# Designing a minibinder against a heavy metal transport/detoxification protein

The target is a heavy metal transport/detoxification protein from Actinomycetes, or possibly one domain of it.

Target sequence: MTTGYAVTGMTCGHCATSVTNELNRVPGVETVSVDVEGGTVTIGSTTALDDEAVRAAVDEAGYQLTGKI

Starting binder: QFVPEDEDFETVAALIARFDELLAEFHREFAPTDDEAGRFRGFERLRYWLRRQMLAVAARNGISREEASARIREGVARLAAVVHRIEAEIARRQ

Here is the predicted structure of the unmutated complex.
Amino acid sequence: MTTGYAVTGMTCGHCATSVTNELNRVPGVETVSVDVEGGTVTIGSTTALDDEAVRAAVDEAGYQLTGKI
Amino acid sequence: QFVPEDEDFETVAALIARFDELLAEFHREFAPTDDEAGRFRGFERLRYWLRRQMLAVAARNGISREEASARIREGVARLAAVVHRIEAEIARRQ
């Protein structure tokens, strides 16, 4: 299953890598695709994700989750 | 290698002043070369350092988690701006 999130503050390729690395630590995450210009992250998973865990990972990376798409 | 040391900052202002110095050091270290892997390691080290130091100083001063997070995001944005500057300088050399 694929879930999209809106994320503010990502401005460079390093930003995308940092977010991806933190999100890969969240249980159930299998794939991460980051659109820096669009401010979105798309996550592939086998099960429904814990939205709070996703938000915490984005915050750990230094960005802000602002919504679910 | 770019390895910022942990310190015991008393104020957010002192932390920001040190962070500004570290941003200048980051630029000096990585602007002359095209070492993307090293630059990313340095980026990550400084990002983690900023978060650790900001959360510690915020706790010491009774600053809310929301304000601390906002300050961290501002710092990460400034670090990303330095990376953009370096990337532009590298591109001009090609």

Nothing here was measured in an experiment: every structure and every effect on binding is a computational prediction.

## F40M

The binder's F40, in its second helix, rests against the target's helical residues H14 and T17. What is the expected affinity change when it becomes methionine?

An increase, and this mutant becomes the baseline. M40 keeps both partners, while the binder's E44 and R47 gain contacts with the target's S18. A flexible chain may let the helix settle more closely than a rigid ring does.

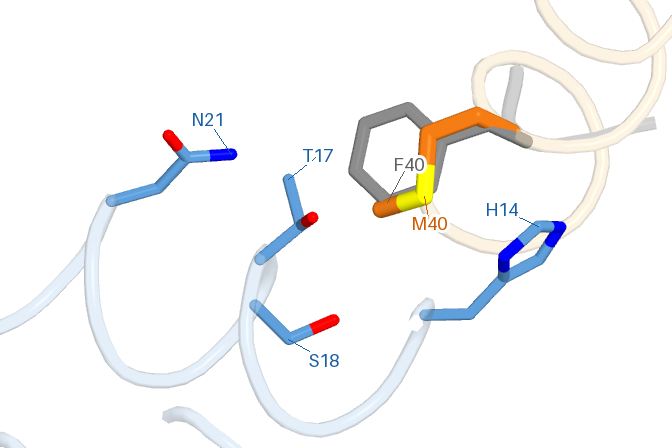
F40M beside the target's H14, T17, S18 and N21, with the old side chain in gray, the new one in orange and target residues in blue. Here and below, any dashes link polar atoms that lie close in one sampled model; the description keeps to bonds found in a majority of the models.

## R51M

Further along that helix, R51 forms salt bridges with the target's D59 and E60 and a hydrogen bond to the D59 backbone. Does predicted binding go down with methionine here?

Yes, steeply, and the mutant has no reliably modelled placement on the target. Methionine has length but neither charge nor a hydrogen-bond donor, which this acidic patch probably requires.

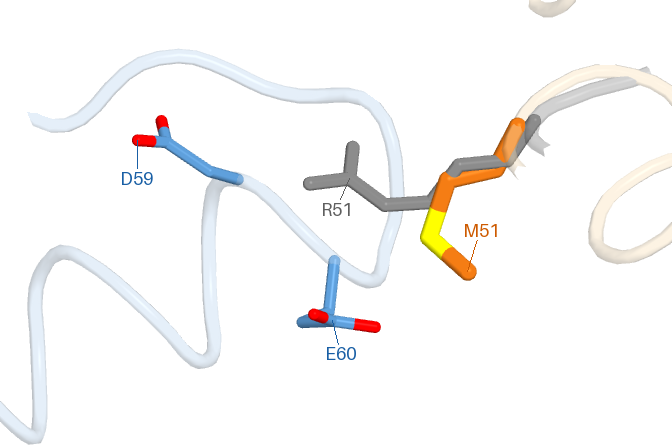
R51M beside the target's D59 and E60.

## R73W

In the binder's third helix, R73 pairs with the target's D59 and lies across G62, Y63 and Q64. Up, down or flat: where does tryptophan send computed binding?

Far down, with no dependable docking geometry. The ring cannot replace the salt bridge, and its bulk may add to the difficulty.

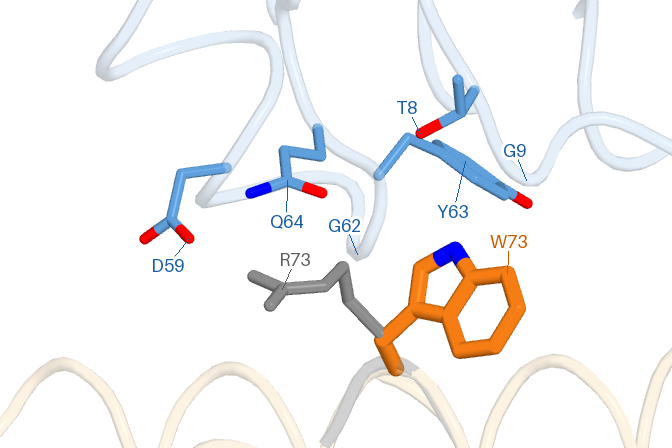
R73W overlaid on the baseline's pose, near the target's D59, G62, Y63 and Q64.

## A80L

A80, also in the third helix, just grazes the target's T11, C12 and C15. Can leucine be regarded as beneficial for predicted engagement?

No, it is severely detrimental, and the modelled arrangement becomes uncertain. Alanine's light contact may reflect a tight space that cannot take a large branched side chain.

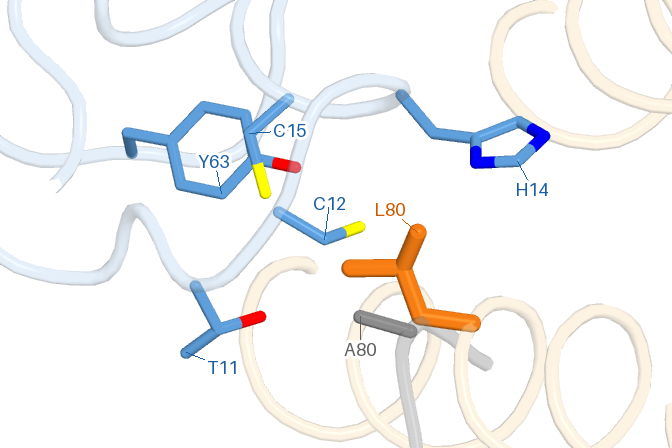
A80L near the target's T11, C12 and C15.

## R73M

This mutant puts methionine in place of the binder's R73, the arginine that reaches the target's D59 and G62 through Q64. What happens to predicted binding?

It falls sharply. M73 still touches Y63 and Q64 and adds the target's T8 and G9, while the binder's A80 settles against C12. The salt bridge is gone, however, and extra nonpolar contact apparently cannot make up for it.

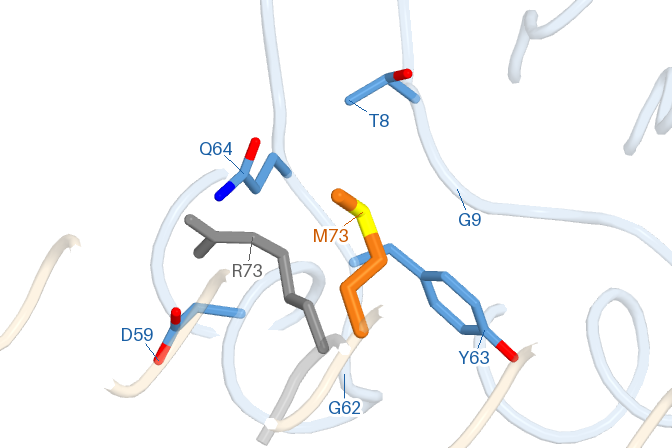
R73M among the target's T8, G9, D59, Y63 and Q64.

## R39S

The binder's R39, in the second helix, only brushes the target's H14. What affinity change should we expect from serine?

A large decrease, with no trustworthy model of the complex. So faint a contact does not explain the loss. Arginine's length or charge may matter indirectly, or serine may weaken the helix.

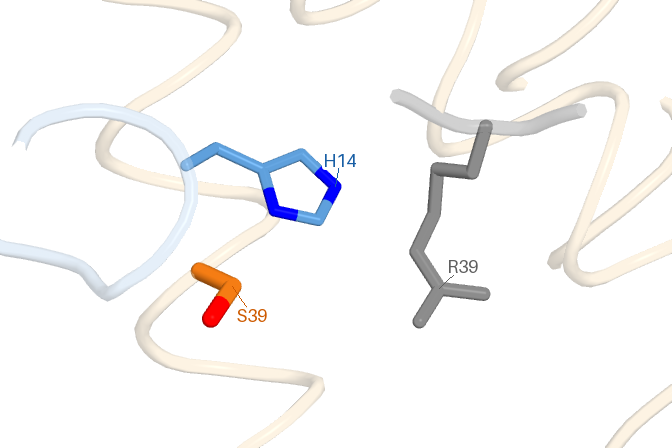
R39S overlaid on the baseline's pose, beside the target's H14.

## H84V

H84, in the binder's third helix, hydrogen-bonds to the backbone of the target's T11 and leans on C12. Does modelled binding go down with valine?

No, it goes up, and H84V joins the baseline. V84 only skims T11 and C12, so the contacts do not account for the gain. Perhaps histidine's bond does not repay the cost of fitting a polar ring against this loop.

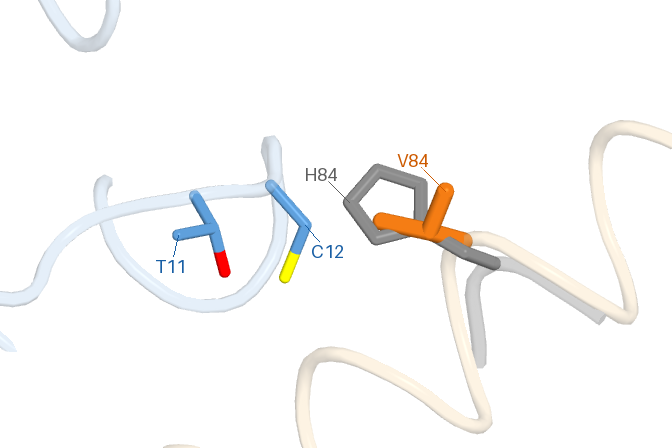
H84V beside the target's T11 and C12.

## R85A

Next door, the binder's R85 has no persistent contact with the target. With alanine there, is predicted binding up, down or flat?

Essentially flat, so the baseline keeps its arginine. A85 makes no lasting contact either, which suggests that this position lies outside the interface.

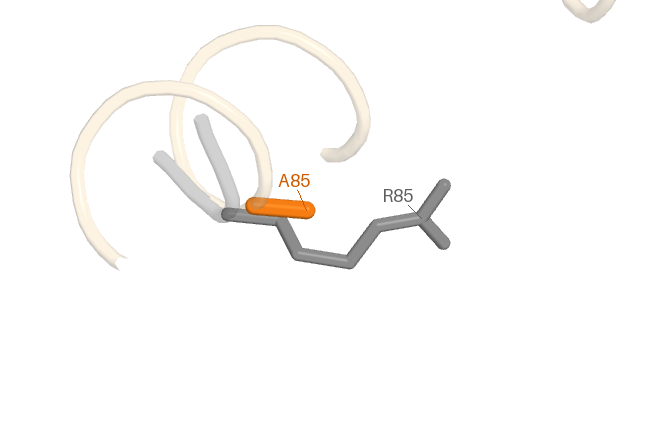
R85A, with no target residue close enough to be drawn.

## R65Y

In the baseline, R65 of the third helix makes only glancing contact with the target's D59. Should we expect tyrosine to benefit engagement?

No, it is predicted to be highly detrimental. The binder moves on the target, Y65 ends up faintly touching the target's N21, and the binder's R51 loses its salt bridge to D59. R65 may help orient the binder toward the acidic patch despite making little direct contact.

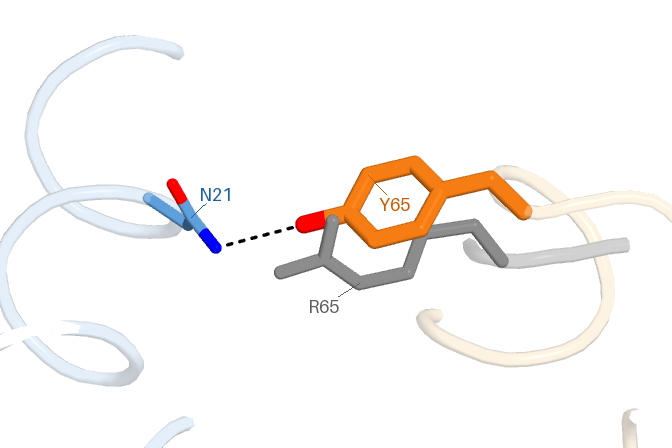
R65Y near the target's N21, with the previous binder overlaid on the new pose.

## M40L

The binder's M40 lies against the target's H14 and T17. What happens to computed binding with leucine?

It goes down, and methionine stays. L40 touches the same residues, so the difference is probably one of shape: an unbranched chain seems to fit better than either leucine's fork or phenylalanine's ring.

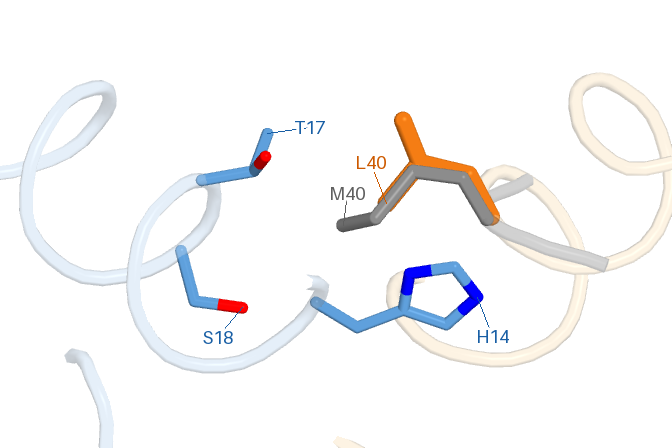
M40L beside the target's H14, T17 and S18.

## F43Y/R47F/R51K/A80L

The binder's F43 rests on the target's H14. R47 hydrogen-bonds to the target's S18 and E60 backbone, pairs with E22 and touches A61. R51 holds D59 and E60, and A80 grazes the region around C12. What is the expected affinity change when they become tyrosine, phenylalanine, lysine and leucine, respectively?

A large decrease, and no convincing bound arrangement emerges. A80L is already very damaging alone, so we cannot apportion blame to the others, although phenylalanine can make none of R47's polar bonds.

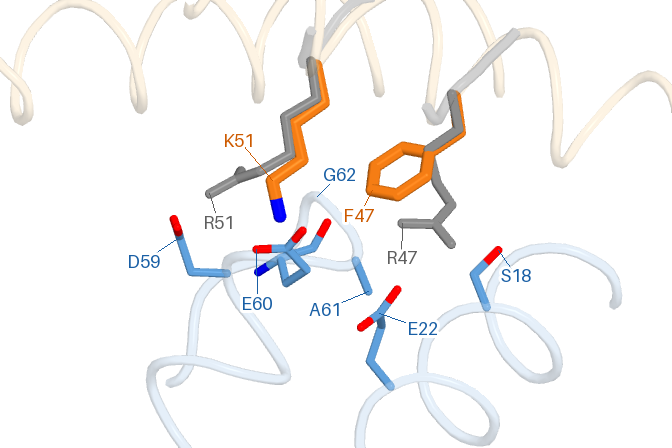
R47F and R51K overlaid on the baseline's pose, near the target's S18, E22, D59, E60 and A61.

## A14E/Y48K/A80S/V83I

The binder's A14, in its first helix, has no regular target partner, while Y48 in the second hydrogen-bonds to the target's E22. In the third, A80 grazes the target's T11, C12 and C15, and V83 touches C12 and H14. Does predicted binding go down with glutamate, lysine, serine and isoleucine at these respective positions?

No, it rises, and all four changes enter the baseline. E14 remains free of the target, and K48 only just reaches E22. S80 sits against C12, I83 keeps valine's partners, and the binder's F43 now meets C12 too. Modestly larger side chains may fill the space around that cysteine, but no single change can be credited.

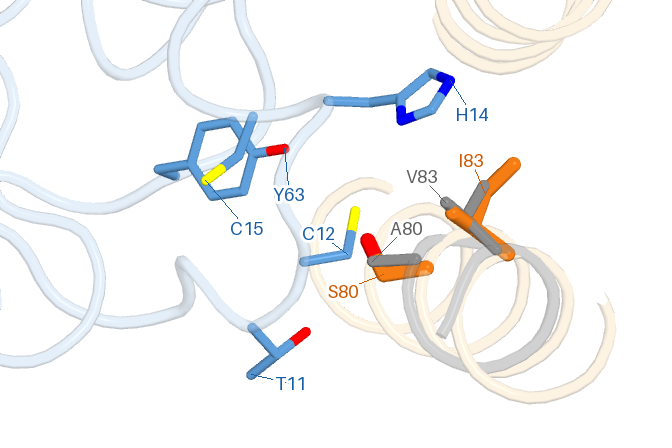
A80S and V83I near the target's T11, C12, H14 and C15.

## M40F/Q53N/I83V/V84E

The binder's M40 touches the target's H14 and T17, I83 touches C12 and H14, and V84 skims T11 and C12. Q53, in the second helix, has no stable partner on the target. With 40 and 83 restored to their starting residues, asparagine at 53 and glutamate at 84, is modelled binding up, down or flat?

Down, so the baseline stands. F40, N53 and E84 have much the same contacts as their predecessors, but V83 and the binder's F43 lose C12. R47 gains a bond to the target's A61 backbone, while the S18 contacts that arrived with F40M disappear. Undoing earlier gains is a plausible cause, though the changes are not separated here.

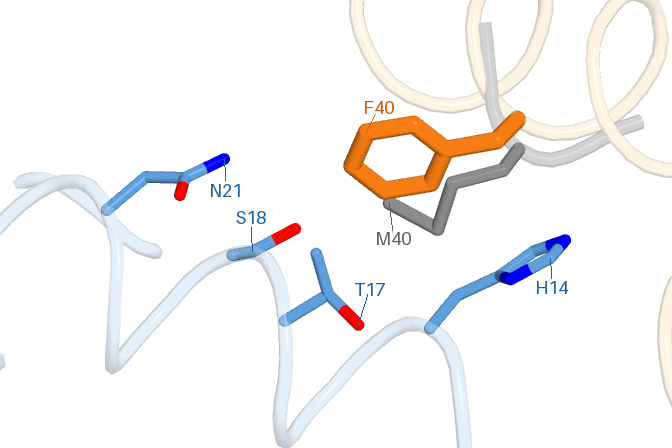
M40F beside the target's H14, T17, S18 and N21.

## R39K

The binder's R39 still just brushes the target's H14. Can lysine count as beneficial for predicted engagement?

No, it is inconsequential, and arginine stays. K39 lies more fully against H14, and the binder's E36 gains a hydrogen bond to that histidine, without a clear benefit. Since lysine is tolerated and serine is not, a long, positive side chain may be what matters.

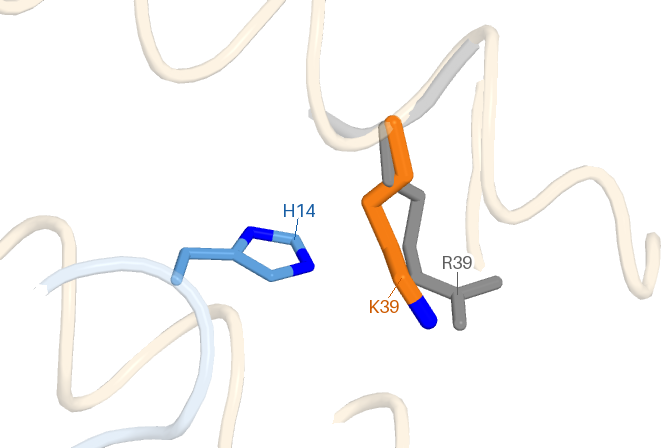
R39K beside the target's H14.

## R73E

The binder's R73 pairs with the target's D59 and rests on Y63 and Q64. What happens to computed binding when glutamate reverses its charge?

It drops heavily, and the binder's placement becomes doubtful. An attraction to D59 probably turns into a repulsion.

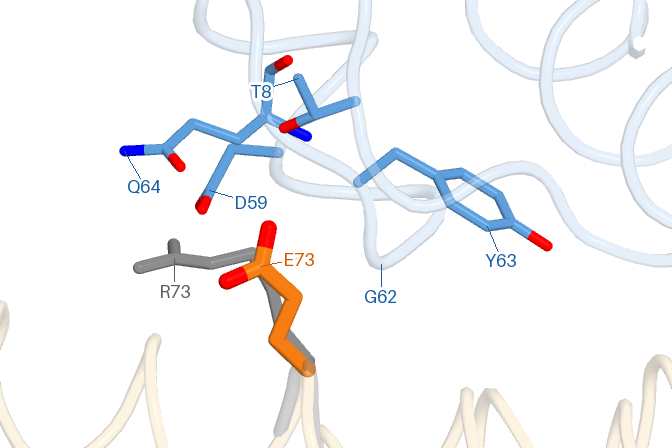
R73E overlaid on the baseline's pose, near the target's D59, Y63 and Q64.

## R47Q

The binder's R47 links two target helices, engaging S18 and E22 on one and A61 and the E60 backbone on the other. What affinity change is expected with glutamine?

A large decrease. Q47 still bonds to S18 and touches A61, and its backbone partner switches from E60 to A61, but the E22 salt bridge vanishes. The binder's E44 also loses S18, and F43 loses C12. Hydrogen bonding apparently cannot stand in for arginine's charge and reach.

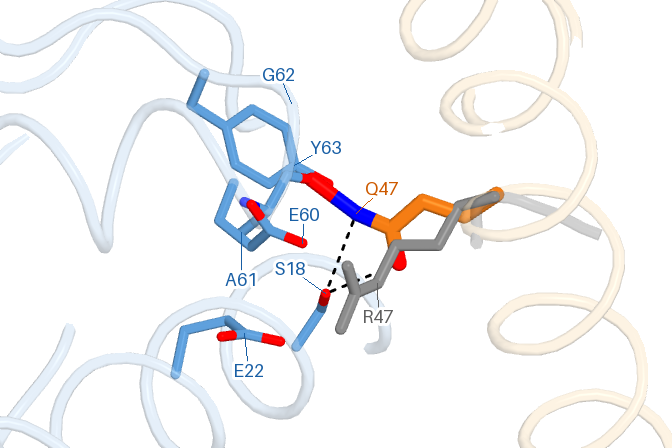
R47Q among the target's S18, E22, E60 and A61.

## R73G

Glycine removes the side chain with which the binder's R73 reaches the target's D59, Y63 and Q64. Does predicted binding go down?

Yes, greatly, and no credible docking remains. With no side chain to cause a clash, the loss suggests that arginine actively contributes, although glycine may also loosen the helix.

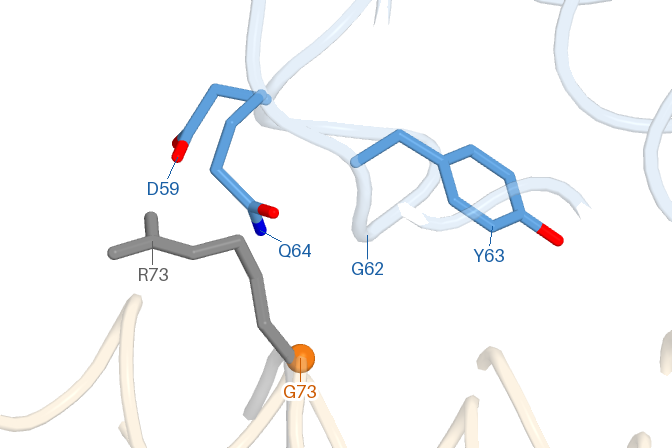
R73G near the target's D59, G62, Y63 and Q64.

## F43R/E44N/R73F/V84A

The binder's F43 covers the target's C12 and H14, and E44 hydrogen-bonds to S18 and N21. R73 holds D59, Y63 and Q64, while V84 skims T11 and C12. With arginine, asparagine, phenylalanine and alanine in their respective places, is computed binding up, down or flat?

Far down, with the bound geometry unresolved. Losing R73 could be enough, given its other replacements, so this mutant says little about the remaining changes individually.

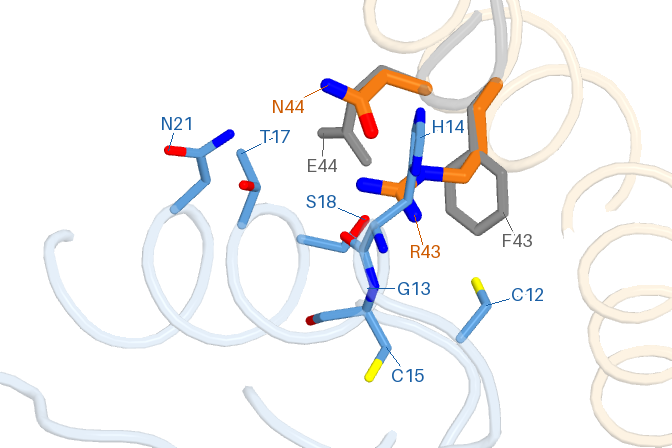
F43R and E44N overlaid on the baseline's pose, near the target's C12, H14, S18 and N21.

## What the predictions favor

The best design carries A14E/F40M/Y48K/A80S/V83I/H84V. It is predicted to bind far better than the starting binder, through a confidently modelled interface.

Final binder: QFVPEDEDFETVAELIARFDELLAEFHREFAPTDDEAGRMRGFERLRKWLRRQMLAVAARNGISREEASARIREGVARLSAVIVRIEAEIARRQ

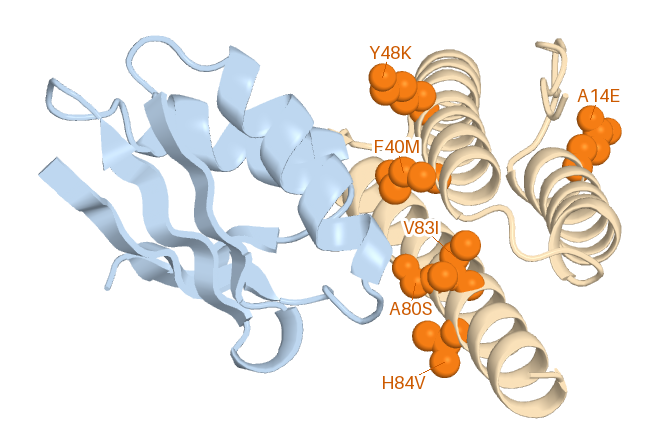
The final complex, with the target in pale blue, the binder in pale orange and side chains that differ from the start as orange spheres.

The predictions favor arginines facing the target's acidic residues: the binder's R47 at E22, R51 at D59 and E60, and R73 at D59. Polar support comes from the binder's E44, bonded to S18 and N21, and S69, bonded to D59, while V76 adds nonpolar contact with Y63.

Around the target's C12, H14 and T17, they favor closely fitted, mostly nonpolar side chains. In the binder that means flexible methionine at 40, a small residue at 80 and valine over histidine at 84. F43 and I83 complete this patch, though neither is tested alone.

They argue against removing the charge at binder positions 47, 51 or 73, or putting leucine at 40 or 80. Light contact is no guarantee that a residue is free to change: the predictions prefer arginine to tyrosine at 65, and a long, positive side chain to serine at 39.